Exploring a minibinder for a ketosteroid isomerase homolog

The target is a ketosteroid isomerase homolog from Alphaproteobacteria. Its site combines a helical segment, several strands and the surrounding loops, and it is approached here by a 79-residue minibinder with four helices. All structures and binding outcomes below come from computation, and none has been measured.

Target sequence: MTRYHLTSIILAAAIGLGTPALQADDLLSGYEATALEQEVAAVEAAFAKTMADRDFDAFASFLDEETVFWGPNVPDRGRDAVMMRWRPYYDGEAAPFSWAPETVLVLNSGTLAHSTGPVKAPDGTVVAYYHSTWRKNADGDWKIIFDKGQRYCPPTTATPQD

Starting binder: DDDDDDDDDDIQIIRAILELYEKAIELGGKFTLDDVEEVLDNYNISAFDYALLVGIYVDFKRSGDPSYFLEVVDKYLNR

Structure prediction before any mutation:
């Protein structure tokens, strides 16, 4: 029994023992994000696209009814509070910032995911990292239930901005 | 009772924007991202407010027009 087969057997243990060698070869290629992690990354990208599209109604549609966003002093609890906090970002023709998923991890249950990635100014400068938690609801839709941004301060004095 | 916490956040962001506006006028083309960060370190604002304000700074640097800072104040006054 090889390391390769042990990985196969773990994946196939609910089915049976003595799996063919073909399954072992498939497991050696398994260092990519899972299909479910790719699905949530696409959900996060669609969420980020609402900012690029200036589509506040679409933004609000991703919010779970009981979502909590971190505030600097007081958390924004519930869809209405989050919508009130985020409304100013959607005013005007130009997006004030953008973001994209960099890492997505999904619990083995398949119902909760954590997503992180850079937040960028319009010139591409990374200004923060977001951290969001997504939950799959009873209808099979992913909704954001937690969100927090963390300011990113690059090394100083090396900026060639004169 | 503690409803003024939300008002305090709005006051913090508006004061931060106005201080950045004053710096933009004072420093003109010498206004840097380090100056933005130095101002904003005096305020308790979210990372997304920070991202917004850096975006406005970028617009100022490209255009030379400090009025971008005043335009964003209206977004907070009208919510």
């Amino acid at each position: 029994m090889t390391r390769y087969h042990l990985t196969s057997i773990i994946l196939a243990a609910a089915i049976g023992l003595g799996t063919p060698a073909l399954q072992a070869d498939d497991l050696l290629s398994g260092y990519e994000a899972t299909a479910l992690e790719q699905e949530v990354a696409a959900v996060e990208a669609a969420f980020a696209k609402t900012m690029a599209d200036r589509d506040f109604d679409a933004f609000a549609s991703f919010l779970d009814e009981e979502t909590v966003f971190w505030g600097p002093n007081v958390p924004d609890r519930g869809r209405d509070a989050v919508m009130m906090r985020w409304r100013p970002y959607y005013d005007g023709e130009a997006a004030p910032f953008s973001w994209a998923p960099e890492t997505v991890l999904v619990l083995n249950s398949g119902t909760l995911a954590h997503s992180t990635g850079p937040v960028k100014a319009p010139d591409g400068t990374v200004v923060a990292y977001y951290h969001s938690t997504w939950r799959k609801n009873a209808d099979g839709d992913w909704k954001i239930i937690f969100d927090k941004g963390q300011r990113y301060c690059p090394p100083t004095t090396a900026t060639p901005q004169d | 009772d503690d409803d003024d916490d939300d008002d305090d956040d709005d006051i913090q962001i508006i004061r931060a924007i106005l201080e950045l506006y004053e710096k933009a006028i004072e420093l003109g083309g010498k206004f840097t991202l380090d100056d933005v960060e130095e101002v904003l370190d005096n305020y308790n604002i979210s990372a997304f407010d920070y991202a917004l304000l850096v975006g406005i700074y970028v617009d100022f640097k490209r255009s030379g027009d400090p009025s971008y800072f005043l335009e964003v104040v209206d977004k907070y006054l009208n919510r």

In the starting model, binder helix 3 lies along target Y89, F97, V127 and R151. Helix 1 sits near target N73 and R85, and helix 4 near target P88. Each round mutates the parent, meaning the best design so far, and is compared with it. Residues belong to the binder unless marked as the target's.

1. What does D34Y/I45W/D49F/V54F do across helices 2 and 3 and their connecting loop? Prediction: it is severely damaging, and no reliable binding mode emerges. In the parent, D49 hydrogen-bonds to target Y89, V54 rests on target V127, I45 grazes target P72 and D34 has no steady partner. Added aromatic bulk or a lost hydrogen bond could be responsible, but the mutations cannot be separated.

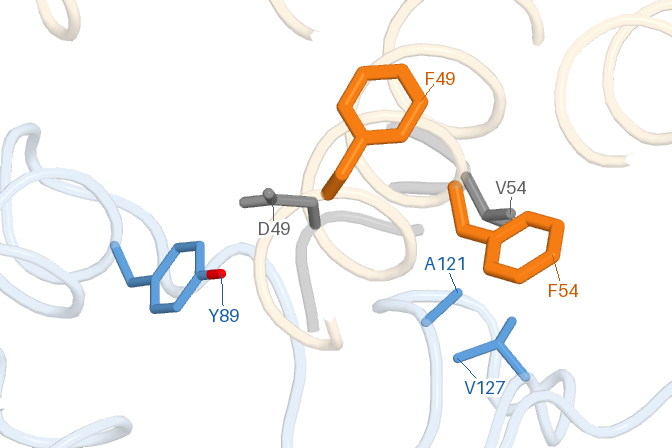
V54F and D49F overlaid on the parent's pose near target Y89, A121 and V127, with old side chains gray, new ones orange and target residues blue. Throughout, dashed lines are the polar contacts of just the one model drawn; a bond that most other predictions lack is treated as absent in the text.

2. How does R79L fare at the binder's C-terminus? Prediction: it strongly destabilizes the complex, leaving the pose uncertain. R79 lies against target P88 and close to the like charge of target R85. Leucine would remove that repulsion, so the arginine presumably supplies something more valuable.

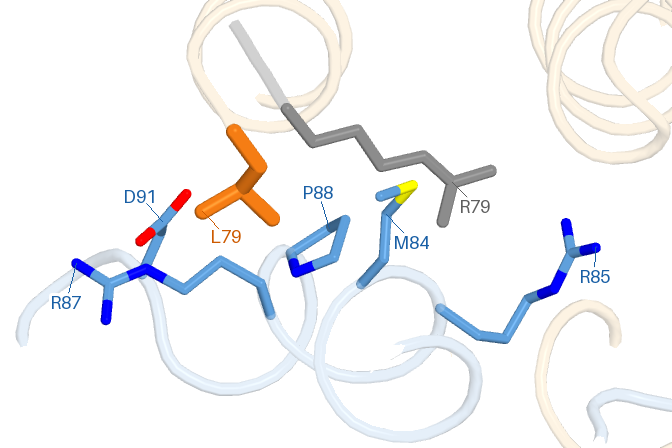
R79L overlaid on the parent's pose near target M84, R85 and P88.

3. What about R79M? Prediction: it too is highly deleterious, with no dependable pose. Methionine is long and flexible but lacks arginine's charge and hydrogen-bond donors. Together, these rounds suggest that a hydrophobic chain alone is insufficient beside target P88.

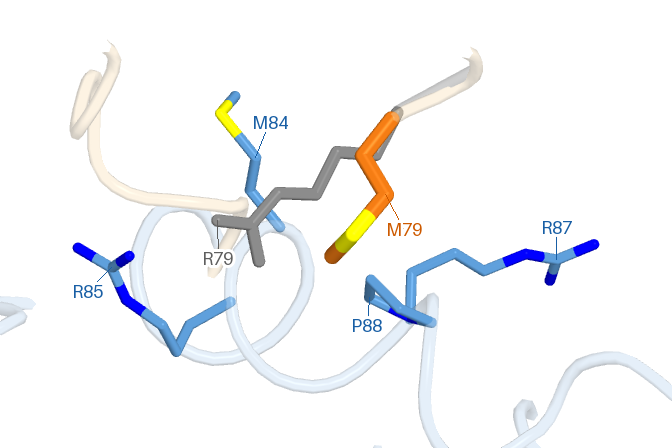
R79M overlaid on the parent's pose near target M84, R85 and P88.

4. What follows from L52F in helix 3? Prediction: the modelled interface improves. Phenylalanine keeps leucine's contacts with target Y89 and P96 and also reaches target F97, as a flat ring might among aromatic and proline neighbors. Elsewhere, V58 gains target P122 and R79 gains target M84. This variant becomes the parent.

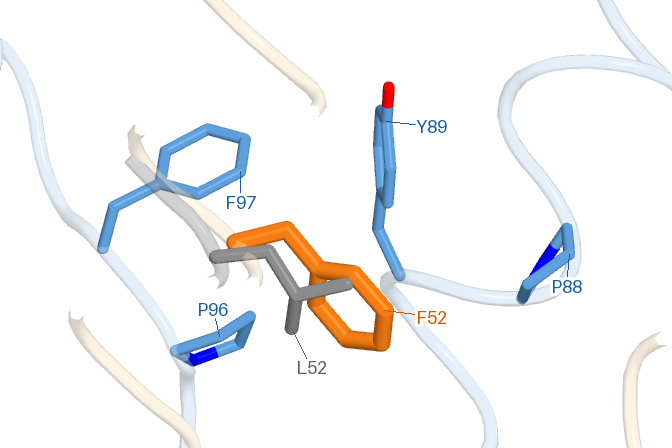
L52F with target P88, Y89, P96 and F97.

5. How does D9R/D34E/S46M/Y50F compare? Prediction: it underperforms badly in silico and cannot be placed reliably. D9 hydrogen-bonds to target N73, Y50 lies against target V127 and R151, S46 brushes target P72 and Y89, and D34 has no regular contact. An arginine near target R85 might be repelled, although no mutation is tested alone.

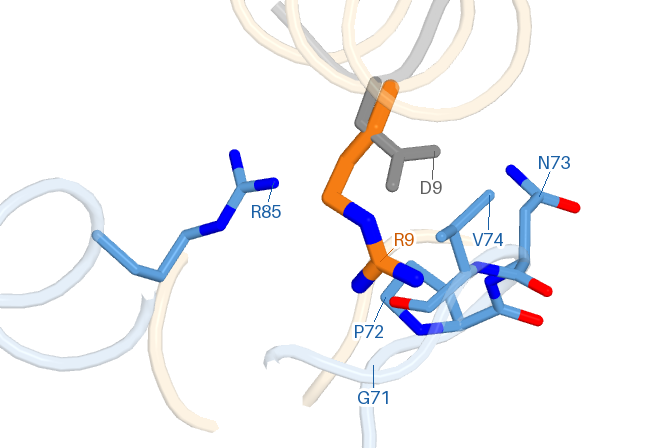
D9R overlaid on the parent's pose near target P72, N73 and R85.

6. What is the effect of F48W in helix 3? Prediction: it stabilizes the complex. F48 already occupies a pocket lined by target W86, Y89, F97, Y130 and D147. Tryptophan retains these, trades target K148 and G149 for W99 and V119, and hydrogen-bonds to target D147. The indole probably fills the pocket better while offering its NH to the carboxylate. F48W is carried forward.

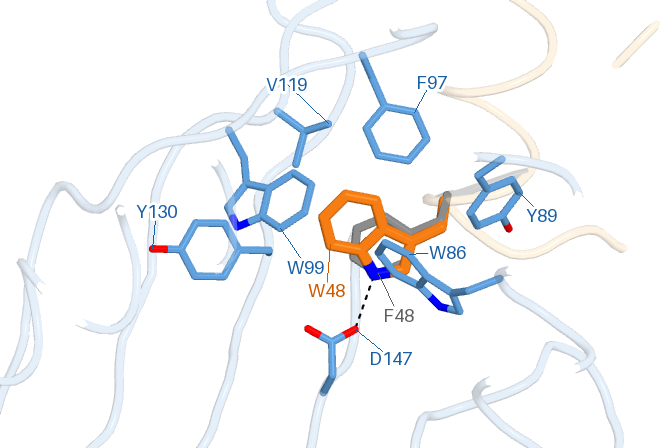
F48W with target W86, Y89, F97, W99, V119, Y130 and D147.

7. What happens with E38R in helix 2? Prediction: the modelled interface deteriorates sharply, and the pose becomes unreliable. E38 has no steady target partner, so direct contacts do not explain this. The charge reversal might disturb the binder's own fold or its longer-range electrostatics.

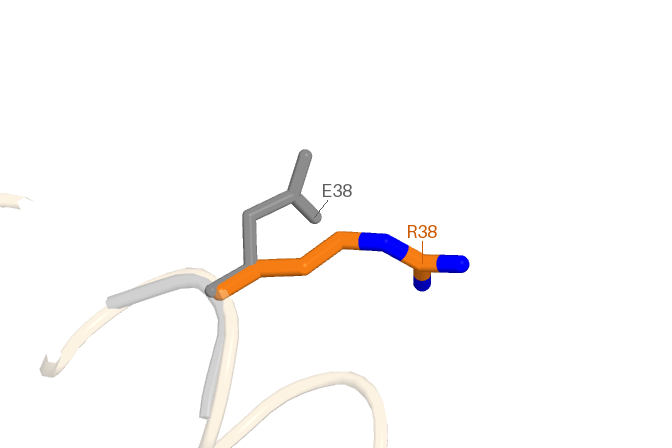
E38R overlaid on the parent's pose, with no target residue close enough to draw.

8. How does Y50W fare in helix 3? Prediction: it is very damaging in this parent, with no trustworthy placement. Y50 lies against target V127 and R151. Tryptophan could in principle make similar contacts, so the cause is unclear.

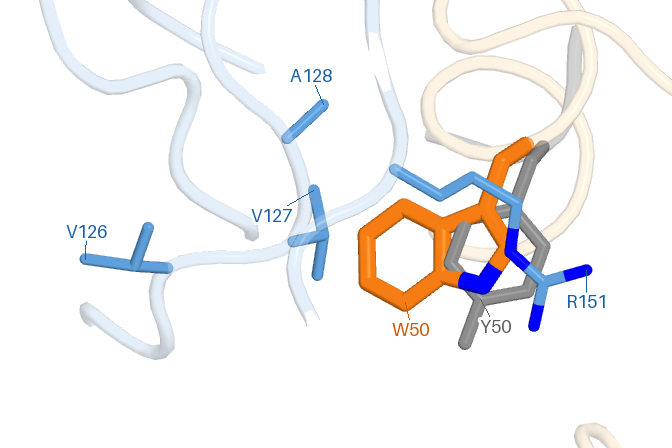
Y50W overlaid on the parent's pose near target V127, A128 and R151.

9. What does I45L/V58I/Y68F/K75R bring? Prediction: the complex is greatly destabilized and its arrangement uncertain. V58 meets target P122 and K75 meets target D91, while I45 and Y68 only skim the target. Each substitution is chemically conservative, and the old contacts identify no culprit.

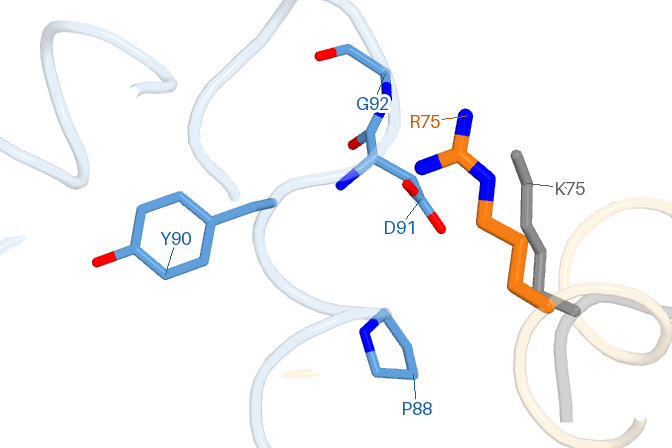
K75R overlaid on the parent's pose near target P88, D91 and G92.

10. What does F52Y do in helix 3? Prediction: it is strongly deleterious. F52 nestles among target P88, Y89, P96 and F97, whereas tyrosine holds no steady contact. The pose shifts, and D9 and N44 lose their hydrogen bonds to target N73. Since both leucine and phenylalanine sit here, the likely problem is finding room or a polar partner for the hydroxyl.

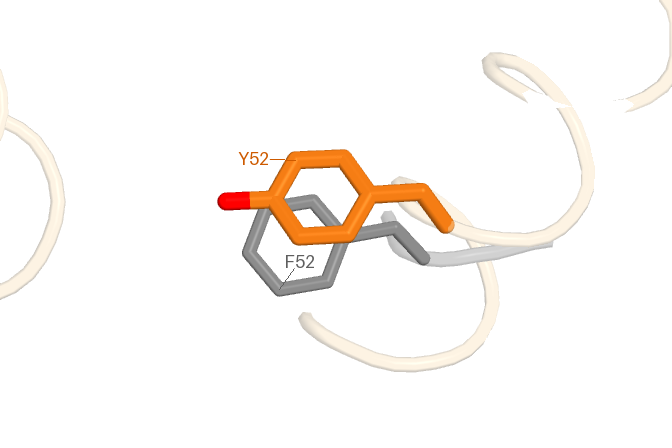
F52Y, with the parent overlaid on the new pose and no target residue close enough to draw.

11. How does D34E/I45L/Y50W/D59L compare? Prediction: it outperforms the parent in silico. D59 has no steady partner, but L59, in helix 3, settles against target A94, P96 and P122, a nonpolar patch suited to leucine. W50 keeps target R151 and loses V127, L45 still grazes target P72, and E34 stays clear. R79 also no longer approaches target R85.

D59L is a plausible contributor, but it is never isolated. Y50W underperforms alone in round 8, so its effect appears to depend on context. All four mutations enter the parent.

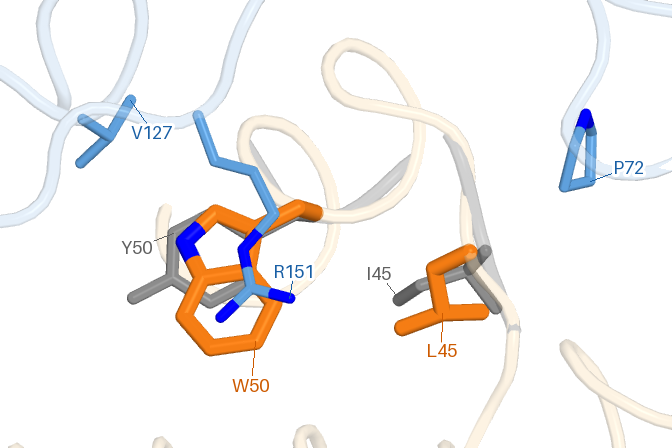
Y50W and I45L with target P72, V127 and R151.

12. What results from D9T/W48V/D49F/Y76F? Prediction: the modelled interface deteriorates greatly. V48 still touches target W86, Y89 and F97 but loses W99, V119, Y130 and the hydrogen bond to D147. F49 contacts target Y89 without hydrogen bonding, and T9 gives up the bonds to target N73 and R85. F76 stays on target P88, and R62 gains a hydrogen bond to the backbone of target P122. The emptier pocket and lost polar bonds may share the blame.

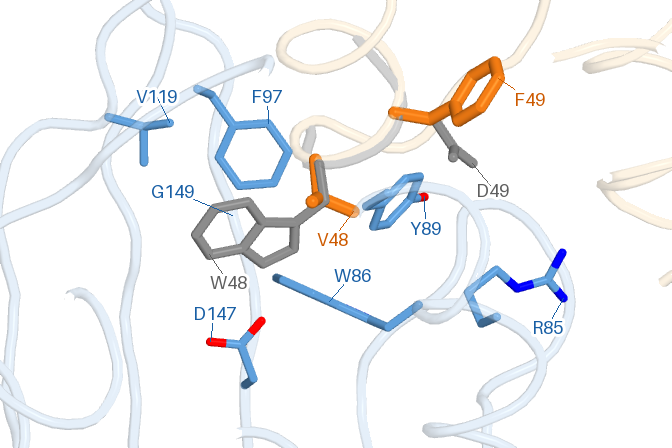
W48V and D49F with target W86, Y89, F97, V119 and D147.

13. What about Y76G in helix 4? Prediction: it underperforms in silico. The tyrosine ring covers target P88, while glycine merely brushes target D91. R79 also loses its packing and backbone hydrogen bond with target M84. Glycine removes contact surface and may loosen the end of the helix.

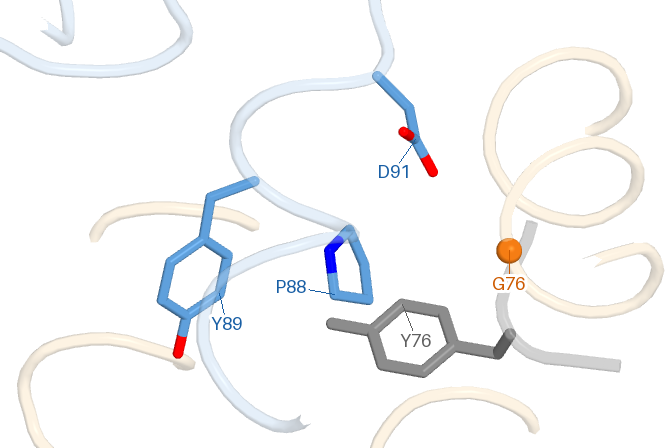
Y76G with target P88, Y89 and D91.

14. How does D5L fare in helix 1? Prediction: it is neutral, so the parent stays. Both side chains lean on target V74, and R79 again comes near target R85. A hydrophobic residue seems to add little at this edge.

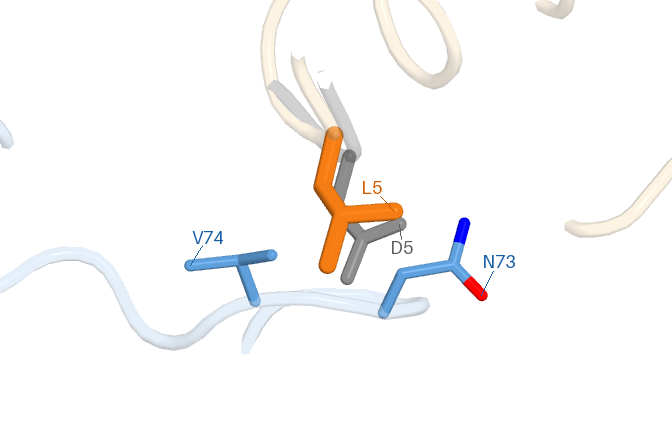
D5L with target N73 and V74.

15. And D10I, further along that helix? Prediction: it is tolerated, without a gain, and is not retained. The salt bridge between D10 and target R85 gives way to a glancing contact. That ion pair appears dispensable, perhaps because D9 can also pair with this arginine.

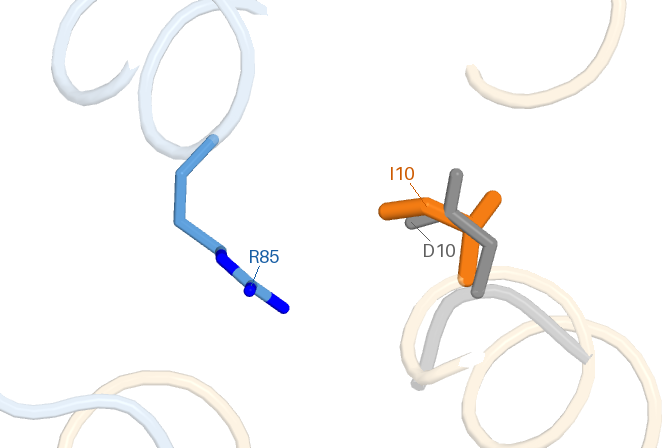
D10I with target R85.

16. What does W48Q/D49Y/F52V/I56F do within helix 3? Prediction: it is severely deleterious, with no credible pose. It replaces the pocket-filling W48, the D49 that bonds to target Y89 and the F52 ring beside target F97, while enlarging I56 near target P96. Losing central aromatic packing is a likely cause, though individual effects are unresolved.

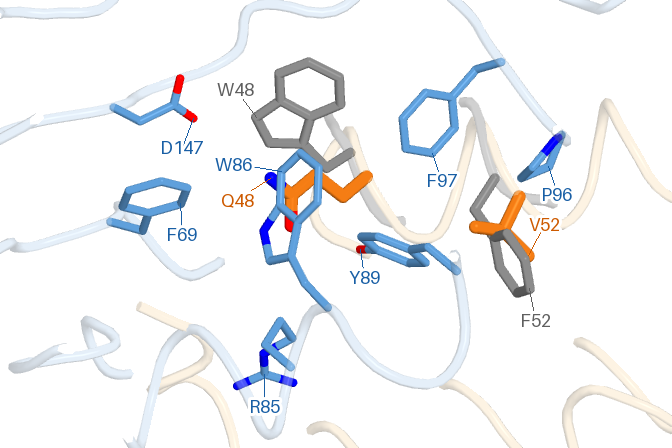
W48Q and F52V overlaid on the parent's pose near target W86, Y89, P96, F97 and D147.

17. How does D41E/S46T/K75I/Y76L compare? Prediction: it strongly destabilizes the complex. The binder adopts a different pose, in which E41 lacks D41's salt bridge to target R151 and T46 has no steady partner. I75 and L76 leave target D91 and P88 for A24 and L27, respectively. These new contacts probably reflect the relocation and say little about any single mutation.

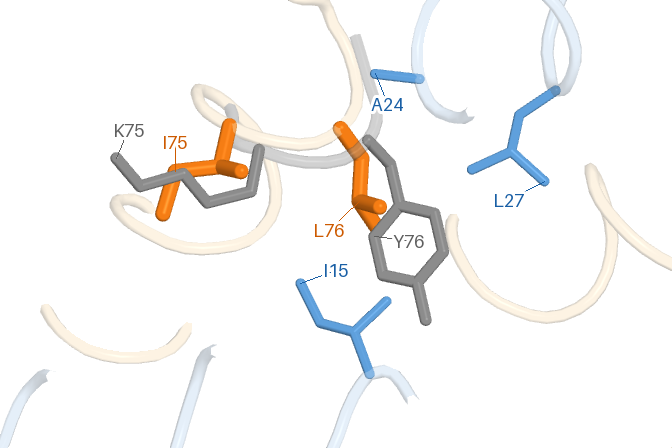
Y76L and K75I near target I15, A24 and L27, with the parent overlaid on the new pose.

18. What follows from D9N in helix 1? Prediction: the modelled interface is essentially unchanged in quality, and the parent stays. Asparagine only skims target P72, N73 and R85, giving up aspartate's hydrogen bond and salt bridge. These bonds therefore seem optional, which makes their loss alone an unlikely explanation for rounds 5 and 12.

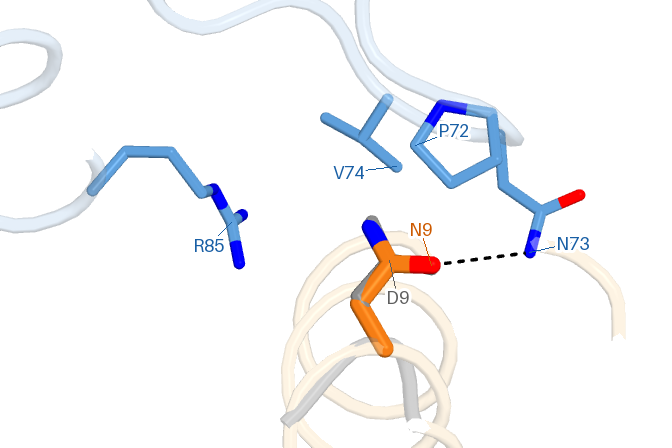
D9N with target P72, N73 and R85.

The best design comes from round 11 and carries D34E/I45L/F48W/Y50W/L52F/D59L. It far outperforms the starting binder in silico, and its interface is modelled with confidence.

Final binder: DDDDDDDDDDIQIIRAILELYEKAIELGGKFTLEDVEEVLDNYNLSAWDWAFLVGIYVLFKRSGDPSYFLEVVDKYLNR

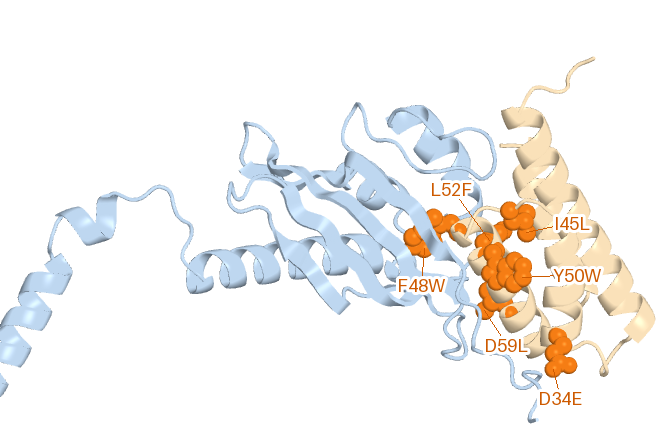
The final complex, with the target pale blue, the binder pale orange and side chains that differ from the start as orange spheres.

The predictions favor an interface centered on helix 3. Position 48 prefers tryptophan, which fills the target's aromatic pocket and hydrogen-bonds to target D147. Position 52 prefers phenylalanine against target Y89, P96 and F97. Leucine at 59 covers target A94, P96 and P122, although its benefit is inferred from a combined change.

Around this core, the models favor keeping a substantial side chain such as Y76 on target P88, and arginine at 79. D49 bonding to target Y89 and D41 pairing with target R151 are worth retaining, on weaker evidence because neither is mutated alone. Positions 5, 9 and 10 each tolerate a single uncharged replacement.

The predictions argue against tyrosine at 52, glycine at 76, leucine or methionine at 79, arginine at 38 and, less directly, smaller residues at 48. Position 50 calls for caution, since tryptophan there succeeds only alongside other mutations.